Designing a minibinder for a Serratia winged helix-turn-helix protein

The target is a winged helix-turn-helix domain-containing protein from Serratia fonticola, possibly just one domain of it.

Target sequence: MEYIFNDSVIFKENEGLRYKNQSHAAIKLSVLQSGLLAEIIKAQSEPIHRDVLLDRVWERNSYPPSNSSLNHNVAFLRKSLKELGINDAIIAVHRLGFKLGGGG

The starting design, a 90-residue minibinder: MSIAERLRARADELQAELDEIAKFIEEARAEGKDKEEVDELADDNSWYAADVRKIKRYVDKYNNKPIAYDLQLIAIFIKEIREKIEEVLA

Here is the predicted structure of the unmutated complex.
């Protein structure tokens, strides 16, 4: 899948994050990081539950589901997007999961 | 000892650290400082404790390499939680 943040940063599931005007990834993403971001984007404005993410991304890729791995990879994505100028891209929904932010 | 035994032993070590951090969190709550931050640290600590408990089962079900990596992540998060809660209590 492909998604554009703020008309400036492109996510492509098999390539990572890059500026729209560059031909190579500024930040490479792991399989878990790419799948995680893709699932959050697919849910659009709806929050997606932690257990759904662990099932679709972790278990589907034969990784042990864990909240520590989920939290780490969300933090990595938030930091990566912030470094590229995209603030509040992933919103934590208390005791449920995560949703795509309103743009940043 | 086997890789699985080493992973279980490491999980036990991290569980002990998480239990100790839970005590510091209760001290911080008793002092009433930085309630929102302390509550967030408590949630994280609880989630990592649950992860550590599950990892003992996972050594029989999943490849050891991702499990070892998850234990490394938990150790990093424990260090971060400890640093933050000690700063609150300072």
């Amino acid at each position: 899948m492909e998604y554009i943040f703020n008309d400036s940063v492109i996510f492509k599931e098999n390539e990572g994050l890059r500026y729209k005007n560059q031909s190579h990834a500024a930040i490479k993403l792991s399989v878990l990081q790419s799948g995680l971001l893709a699932e959050i984007i697919k849910a659009q404005s709806e929050p997606i539950h932690r257990d759904v993410l662990l099932d679709r991304v972790w278990e589907r890729n034969s990784y042990p589901p864990s909240n520590s791995s989920l939290n780490h990879n969300v933090a990595f994505l938030r930091k990566s997007l912030k470094e590229l100028g995209i603030n509040d891209a992933i919103i934590a929904v208390h005791r449920l999961g995560f949703k795509l932010g309103g743009g940043g | 000892m086997s890789i699985a035994e080493r992973l279980r032993a490491r999980a036990d070590e991290l569980q002990a650290e998480l239990d100790e951090i839970a005590k510091f969190i209760e001290e911080a709550r008793a002092e009433g400082k930085d309630k929102e931050e302390v509550d967030e640290l408590a949630d994280d600590n609880s989630w990592y404790a649950a992860d550590v408990r599950k990892i003992k089962r996972y050594v029989d079900k999943y490849n050891n390499k991702p499990i070892a990596y998850d234990l490394q992540l938990i150790a990093i998060f424990i260090k971060e939680i400890r640093e933050k809660i000690e700063e609150v209590l300072a």

The target's site comprises a loop from Ser62 to Ser66, a helical stretch from Asn67 to His72, helical Arg50 and Glu59, and loop residues His94 and Arg95. The binder faces it with helices 2 and 3 and the loop between them.

All structures here are computed, as is every verdict on whether binding rises, falls or holds; nothing is measured. Each step makes two swaps in the reference, the best design so far. Residues belong to the binder unless marked as the target's.

1. Trp47Thr comes with Leu73Ser. Trp47, in helix 2, rests against target Arg50, Asn67 and Asn71; Leu73, in helix 3, meets target His72. The variant ranks far lower and has no reliable pose. Shrinking both side chains may remove too much nonpolar contact at once.

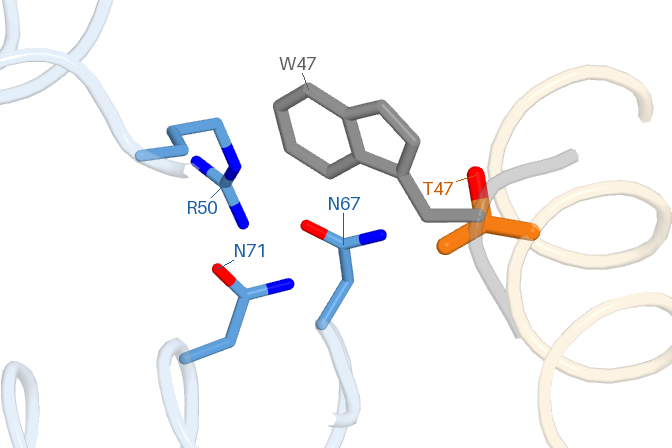
Trp47Thr beside target Arg50, Asn67 and Asn71, with the old side chain gray, the new one orange and target residues blue. These views use one predicted model apiece and draw its polar contacts as dashes; the text counts only contacts that most of the models share.

2. Tyr48His and Ile67Val act on helices 2 and 3, respectively. Tyr48 lies against target Ser68, while Ile67 only grazes target Pro64. The predicted effect is negative, and the binder's placement becomes uncertain. Both replacements are shorter, which may loosen the fit.

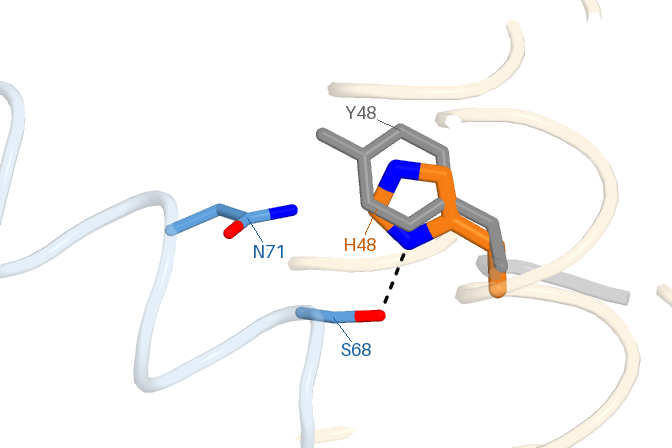
Tyr48His with target Ser68 and Asn71.

3. Asp44Glu and Tyr58Gln both sit in helix 2. Asp44 brushes target Asn71; Tyr58 covers target Pro64 and Pro65 and hydrogen-bonds to the latter's backbone. The calculation disfavors the pair and settles on no clear pose. Aromatic rings stack well on proline, so losing Tyr58 is the likelier cause.

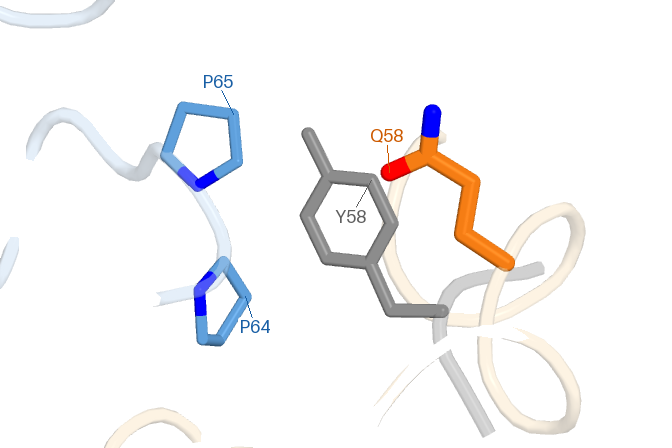
Tyr58Gln with target Pro64 and Pro65.

4. Tyr62Ile is paired with Leu73Phe. Tyr62, in the binder's loop, spreads across target Ser62, Tyr63, Pro64 and Pro65, and Leu73 touches target His72. This design ranks much worse, without a dependable model of the complex. Isoleucine may lack the flat face that loop needs, or phenylalanine may crowd the histidine.

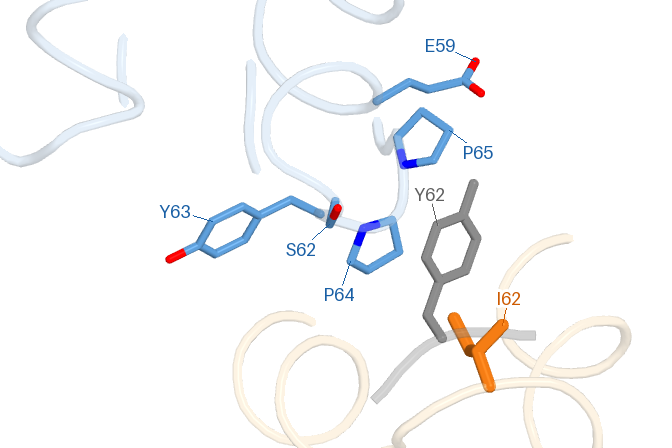
Tyr62Ile, overlaid on the reference's pose, with target Glu59 and Ser62 to Pro65.

5. Tyr69Phe and Phe77Tyr remove one hydroxyl from helix 3 and add another. Tyr69 skims target His72, and Phe77 leans on target Ser68 and His72. The predicted effect is positive, and both swaps enter the reference. Phe69 still skims the histidine, Tyr77 rests on target Ser68, and Asp51 gains a hydrogen bond to target Asn67. The binder may seat itself better, though neither swap can be credited alone.

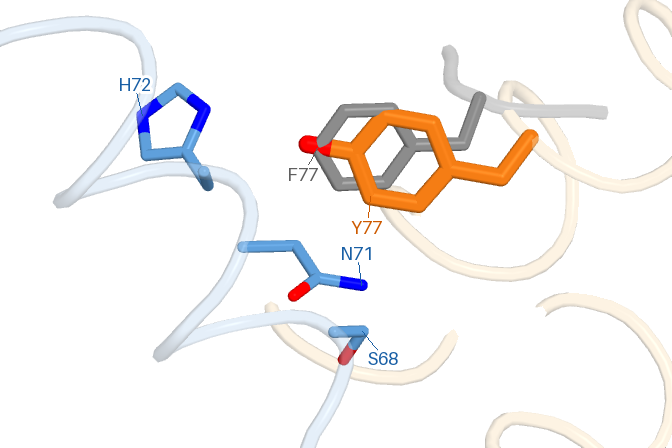
Phe77Tyr with target Ser68, Asn71 and His72.

6. Asp43Glu accompanies Pro66Tyr. Asp43, in helix 2, forms a salt bridge with target Arg95; Pro66, in helix 3, nestles against target Tyr63 and Pro64. The result ranks lower. Glu43 trades the bridge for a hydrogen bond to target His94, while Tyr66 keeps the proline's partners. Tyr77 reaches target Asn71, but Ile74 leaves target Ser68. The longer acid may keep the charge yet misplace it.

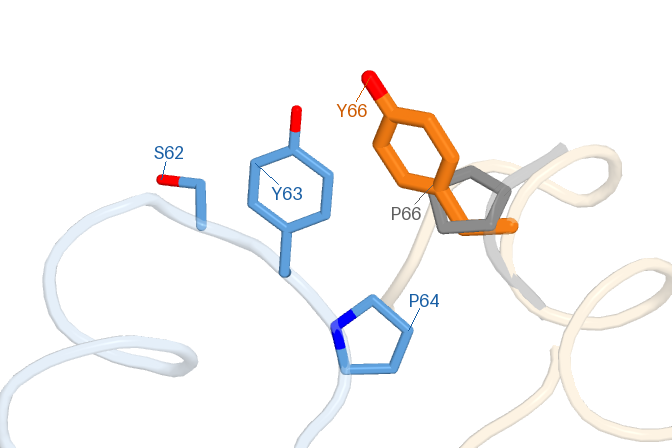
Pro66Tyr with target Ser62, Tyr63 and Pro64.

7. Tyr62His and Asp70Thr alter the tyrosine covering target Ser62 to Pro65 and a helix 3 aspartate that hydrogen-bonds to target Ser66. The change is computed to be strongly unfavorable, and no convincing pose emerges. Both residues hold the same target loop, which a smaller ring and a branched threonine may reach poorly.

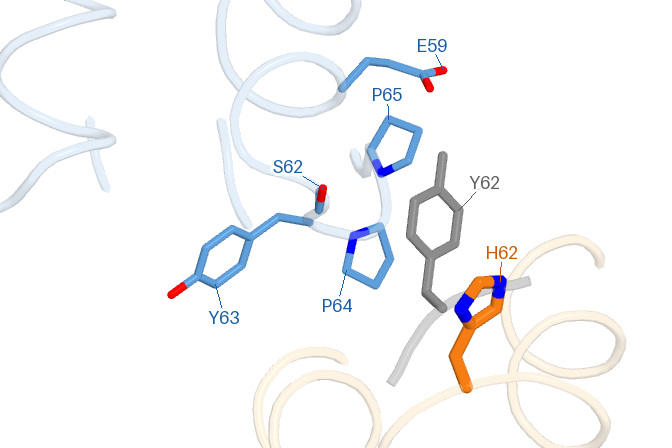
Tyr62His with target Glu59 and Ser62 to Pro65.

8. Next come Asp43Lys and Tyr77Glu. Asp43 pairs with target Arg95, and Tyr77 lies on target Ser68. The design ranks far worse and cannot be placed with confidence. Lysine would be expected to repel the arginine, while glutamate gives up an aromatic surface.

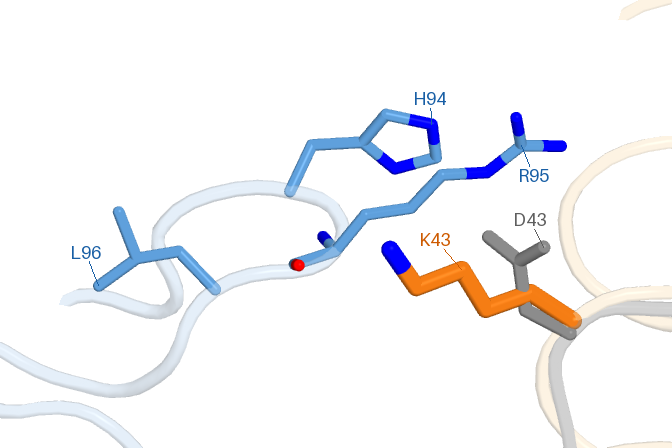
Asp43Lys, overlaid on the reference's pose, with target His94, Arg95 and Leu96.

9. Tyr58His and Pro66His replace neighbors of the target loop: Tyr58 contacts its Pro64 and Pro65, and Pro66 its Tyr63 and Pro64. The variant is disfavored by the calculation. His58 makes no lasting contact, whereas His66 keeps both partners and adds a hydrogen bond to target Tyr63. Asp51 loses a hydrogen bond to target Asn67, and Ile74 slips off target Ser68. These losses apparently outweigh the new bond.

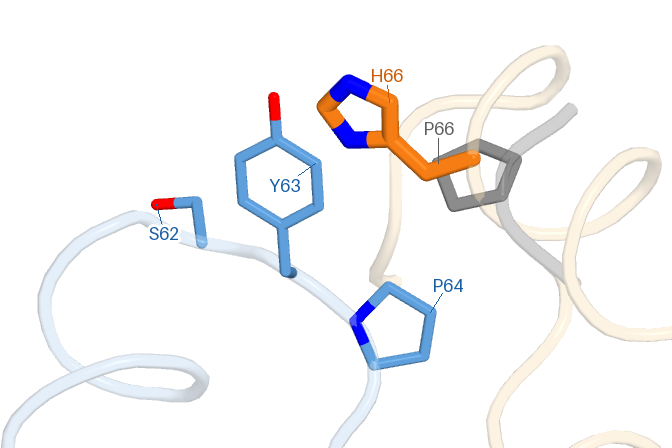
Pro66His with target Ser62, Tyr63 and Pro64.

10. Asp51Ser is combined with Tyr77Phe. Asp51, in helix 2, sits against target Ser66 and Asn67 and hydrogen-bonds to the backbone of target Asn67 and Ser68; Tyr77 touches that Ser68. The predicted effect is strongly negative, leaving the pose unresolved. Since the starting design docks with Phe77, suspicion falls on Ser51. A carboxylate suits the exposed backbone NH groups at the start of a helix, and serine is shorter and uncharged.

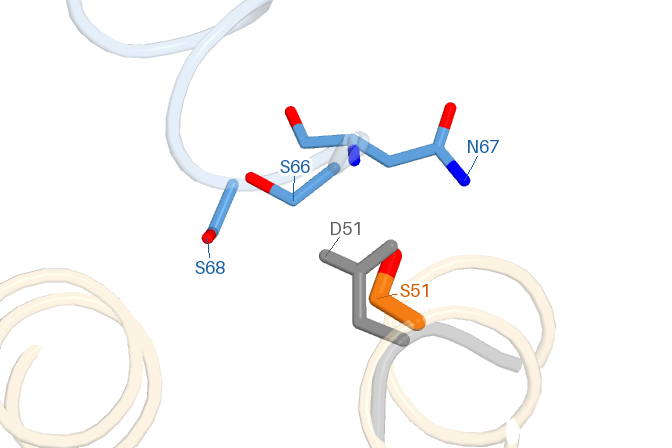
Asp51Ser, overlaid on the reference's pose, with target Ser66, Asn67 and Ser68.

11. Asp43Tyr and Pro66Val change the salt-bridge partner of target Arg95 and the proline beside target Tyr63 and Pro64. The pair is computed to be unfavorable. Tyr43 touches the arginine without a charge to offer, and Val66 keeps the old contacts. Glu40 gains a hydrogen bond to target His94 and Tyr77 meets target Asn71, but Tyr58 lets go of target Pro64 and Pro65. Losing both bridge and ring contact probably explains the drop.

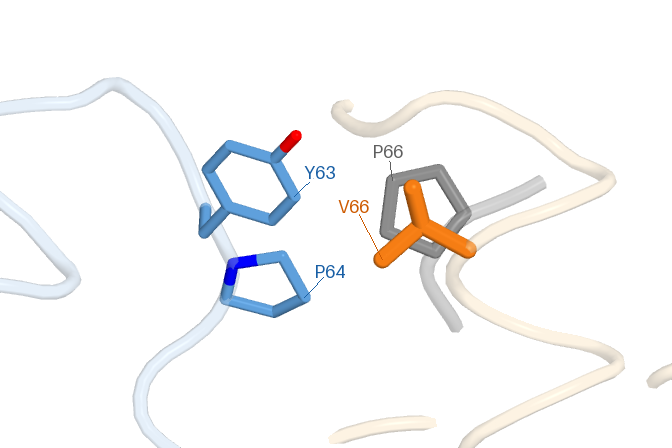
Pro66Val with target Tyr63 and Pro64.

12. Tyr48Arg and Tyr58Arg both fall in helix 2. Tyr48 lies on target Ser68 and hydrogen-bonds to target Asn71, while Tyr58 covers target Pro64 and Pro65. The calculation heavily disfavors the variant and finds no trustworthy pose. Flexible, charged arginines may be poor substitutes for rings on this uncharged patch.

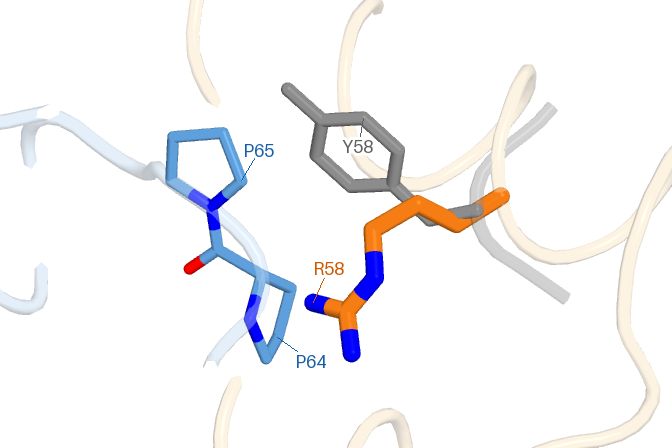
Tyr58Arg, overlaid on the reference's pose, with target Pro64 and Pro65.

13. Asp51Tyr goes with Leu73Glu. Asp51 binds the backbone of target Asn67 and Ser68, and Leu73 contacts target Ser68 and His72. The design ranks much lower, with its placement in doubt. Tyrosine probably cannot reproduce the carboxylate's bonds, and glutamate puts charge where a nonpolar side chain sat.

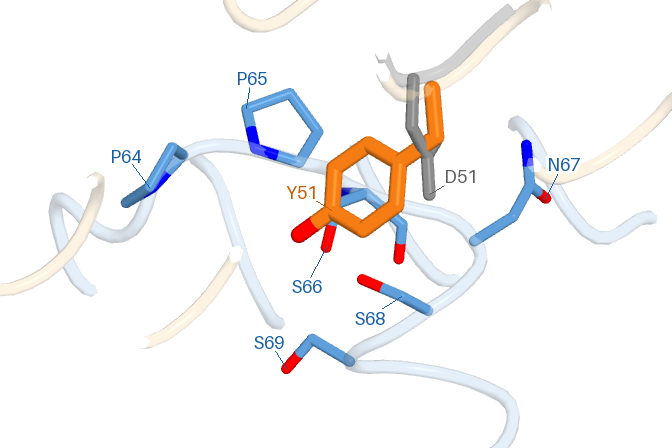
Asp51Tyr, overlaid on the reference's pose, with target Pro64 to Ser69.

14. Trp47Asp is joined by Asp70Asn. Trp47 rests on target Arg50 and Asn67, and Asp70 hydrogen-bonds to target Ser66. The variant ranks higher and becomes the reference. Asp47 touches target Asn67 and forms a backbone hydrogen bond with it. Asn70 keeps the bond to target Ser66 and adds backbone-mediated bonds with target Pro64 and Ser68. An amide can donate as well as accept, which may suit this loop. Tryptophan is dispensable here, which suggests that the fall in step 1 owes more to Ser73 or to threonine itself.

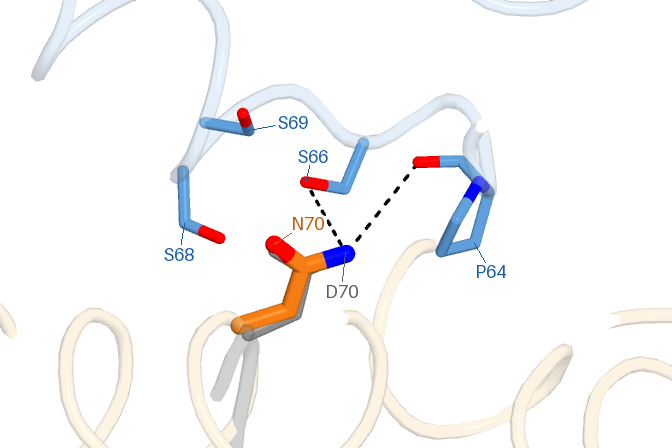
Asp70Asn with target Pro64, Ser66, Ser68 and Ser69.

15. Lys54Arg arrives with Pro66His. Lys54, in helix 2, has no persistent target contact; Pro66 adjoins target Tyr63 and Pro64. This combination ranks worse. Arg54 reaches target Pro65, His66 keeps the proline's partners, and Asp51 gains a hydrogen bond to target Ser68, while Asn70 loses its own. The contacts give no clear explanation, though proline may help shape the start of helix 3.

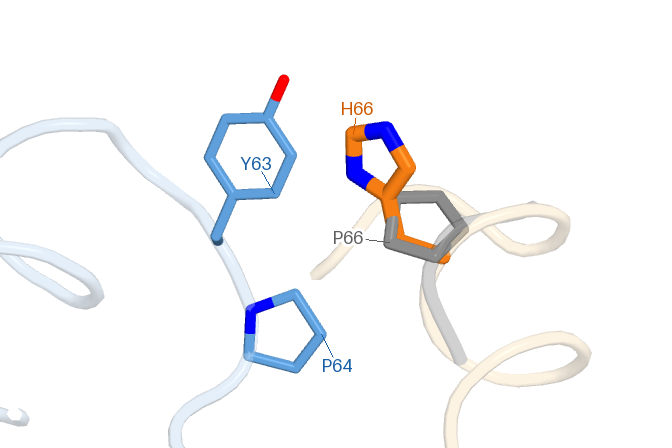
Pro66His with target Tyr63 and Pro64.

16. Asp39Glu is tried with Ile74Thr. Asp39, in helix 2, makes no stable contact, and Ile74, in helix 3, now only brushes target Ser68. The calculation favors the pair, and both swaps are kept. Glu39 grazes target Arg95, and Thr74 hydrogen-bonds to target Ser68. Asn70 trades its bond to target Ser66 for packing, and Leu73 reaches target Ser69. Tyr58 loses its bond to target Pro65, and Pro66 leaves target Tyr63. Matching hydroxyl to hydroxyl plausibly helps, although Thr74 is not tested alone.

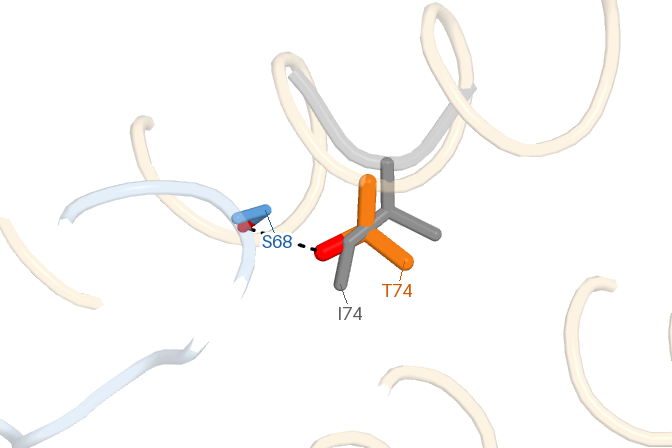
Ile74Thr with target Ser68.

The best design overall comes from step 16 and carries Asp39Glu, Trp47Asp, Tyr69Phe, Asp70Asn, Ile74Thr and Phe77Tyr. It ranks far above the start, with a confidently predicted interface.

Final sequence: MSIAERLRARADELQAELDEIAKFIEEARAEGKDKEEVEELADDNSDYAADVRKIKRYVDKYNNKPIAFNLQLTAIYIKEIREKIEEVLA

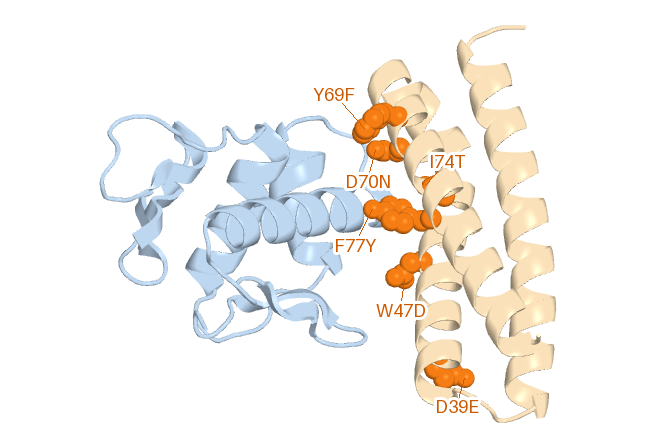
The final complex, with the target pale blue, the binder pale orange and side chains that differ from the start as orange spheres.

Because the swaps come in pairs, each position's role is an inference. The predictions favor aromatic cover for the target's proline-rich loop, from Tyr58 and Tyr62, with Pro66 alongside. Around target Ser66 to Ser68 they favor compact polar side chains: Asp47, Asp51, Asn70 and Thr74. Tyr48, Leu73 and Tyr77 enclose the target helix through to its His72, and Asp43 supplies a short acid for target Arg95.

The predictions argue against replacing Asp51 or Pro66, lengthening Asp43 or removing its negative charge, exchanging the interface tyrosines for smaller or charged residues, and making Leu73 polar or bulkier. What they favor is a core of well-placed hydrogen bonds, flanked by rings and nonpolar packing.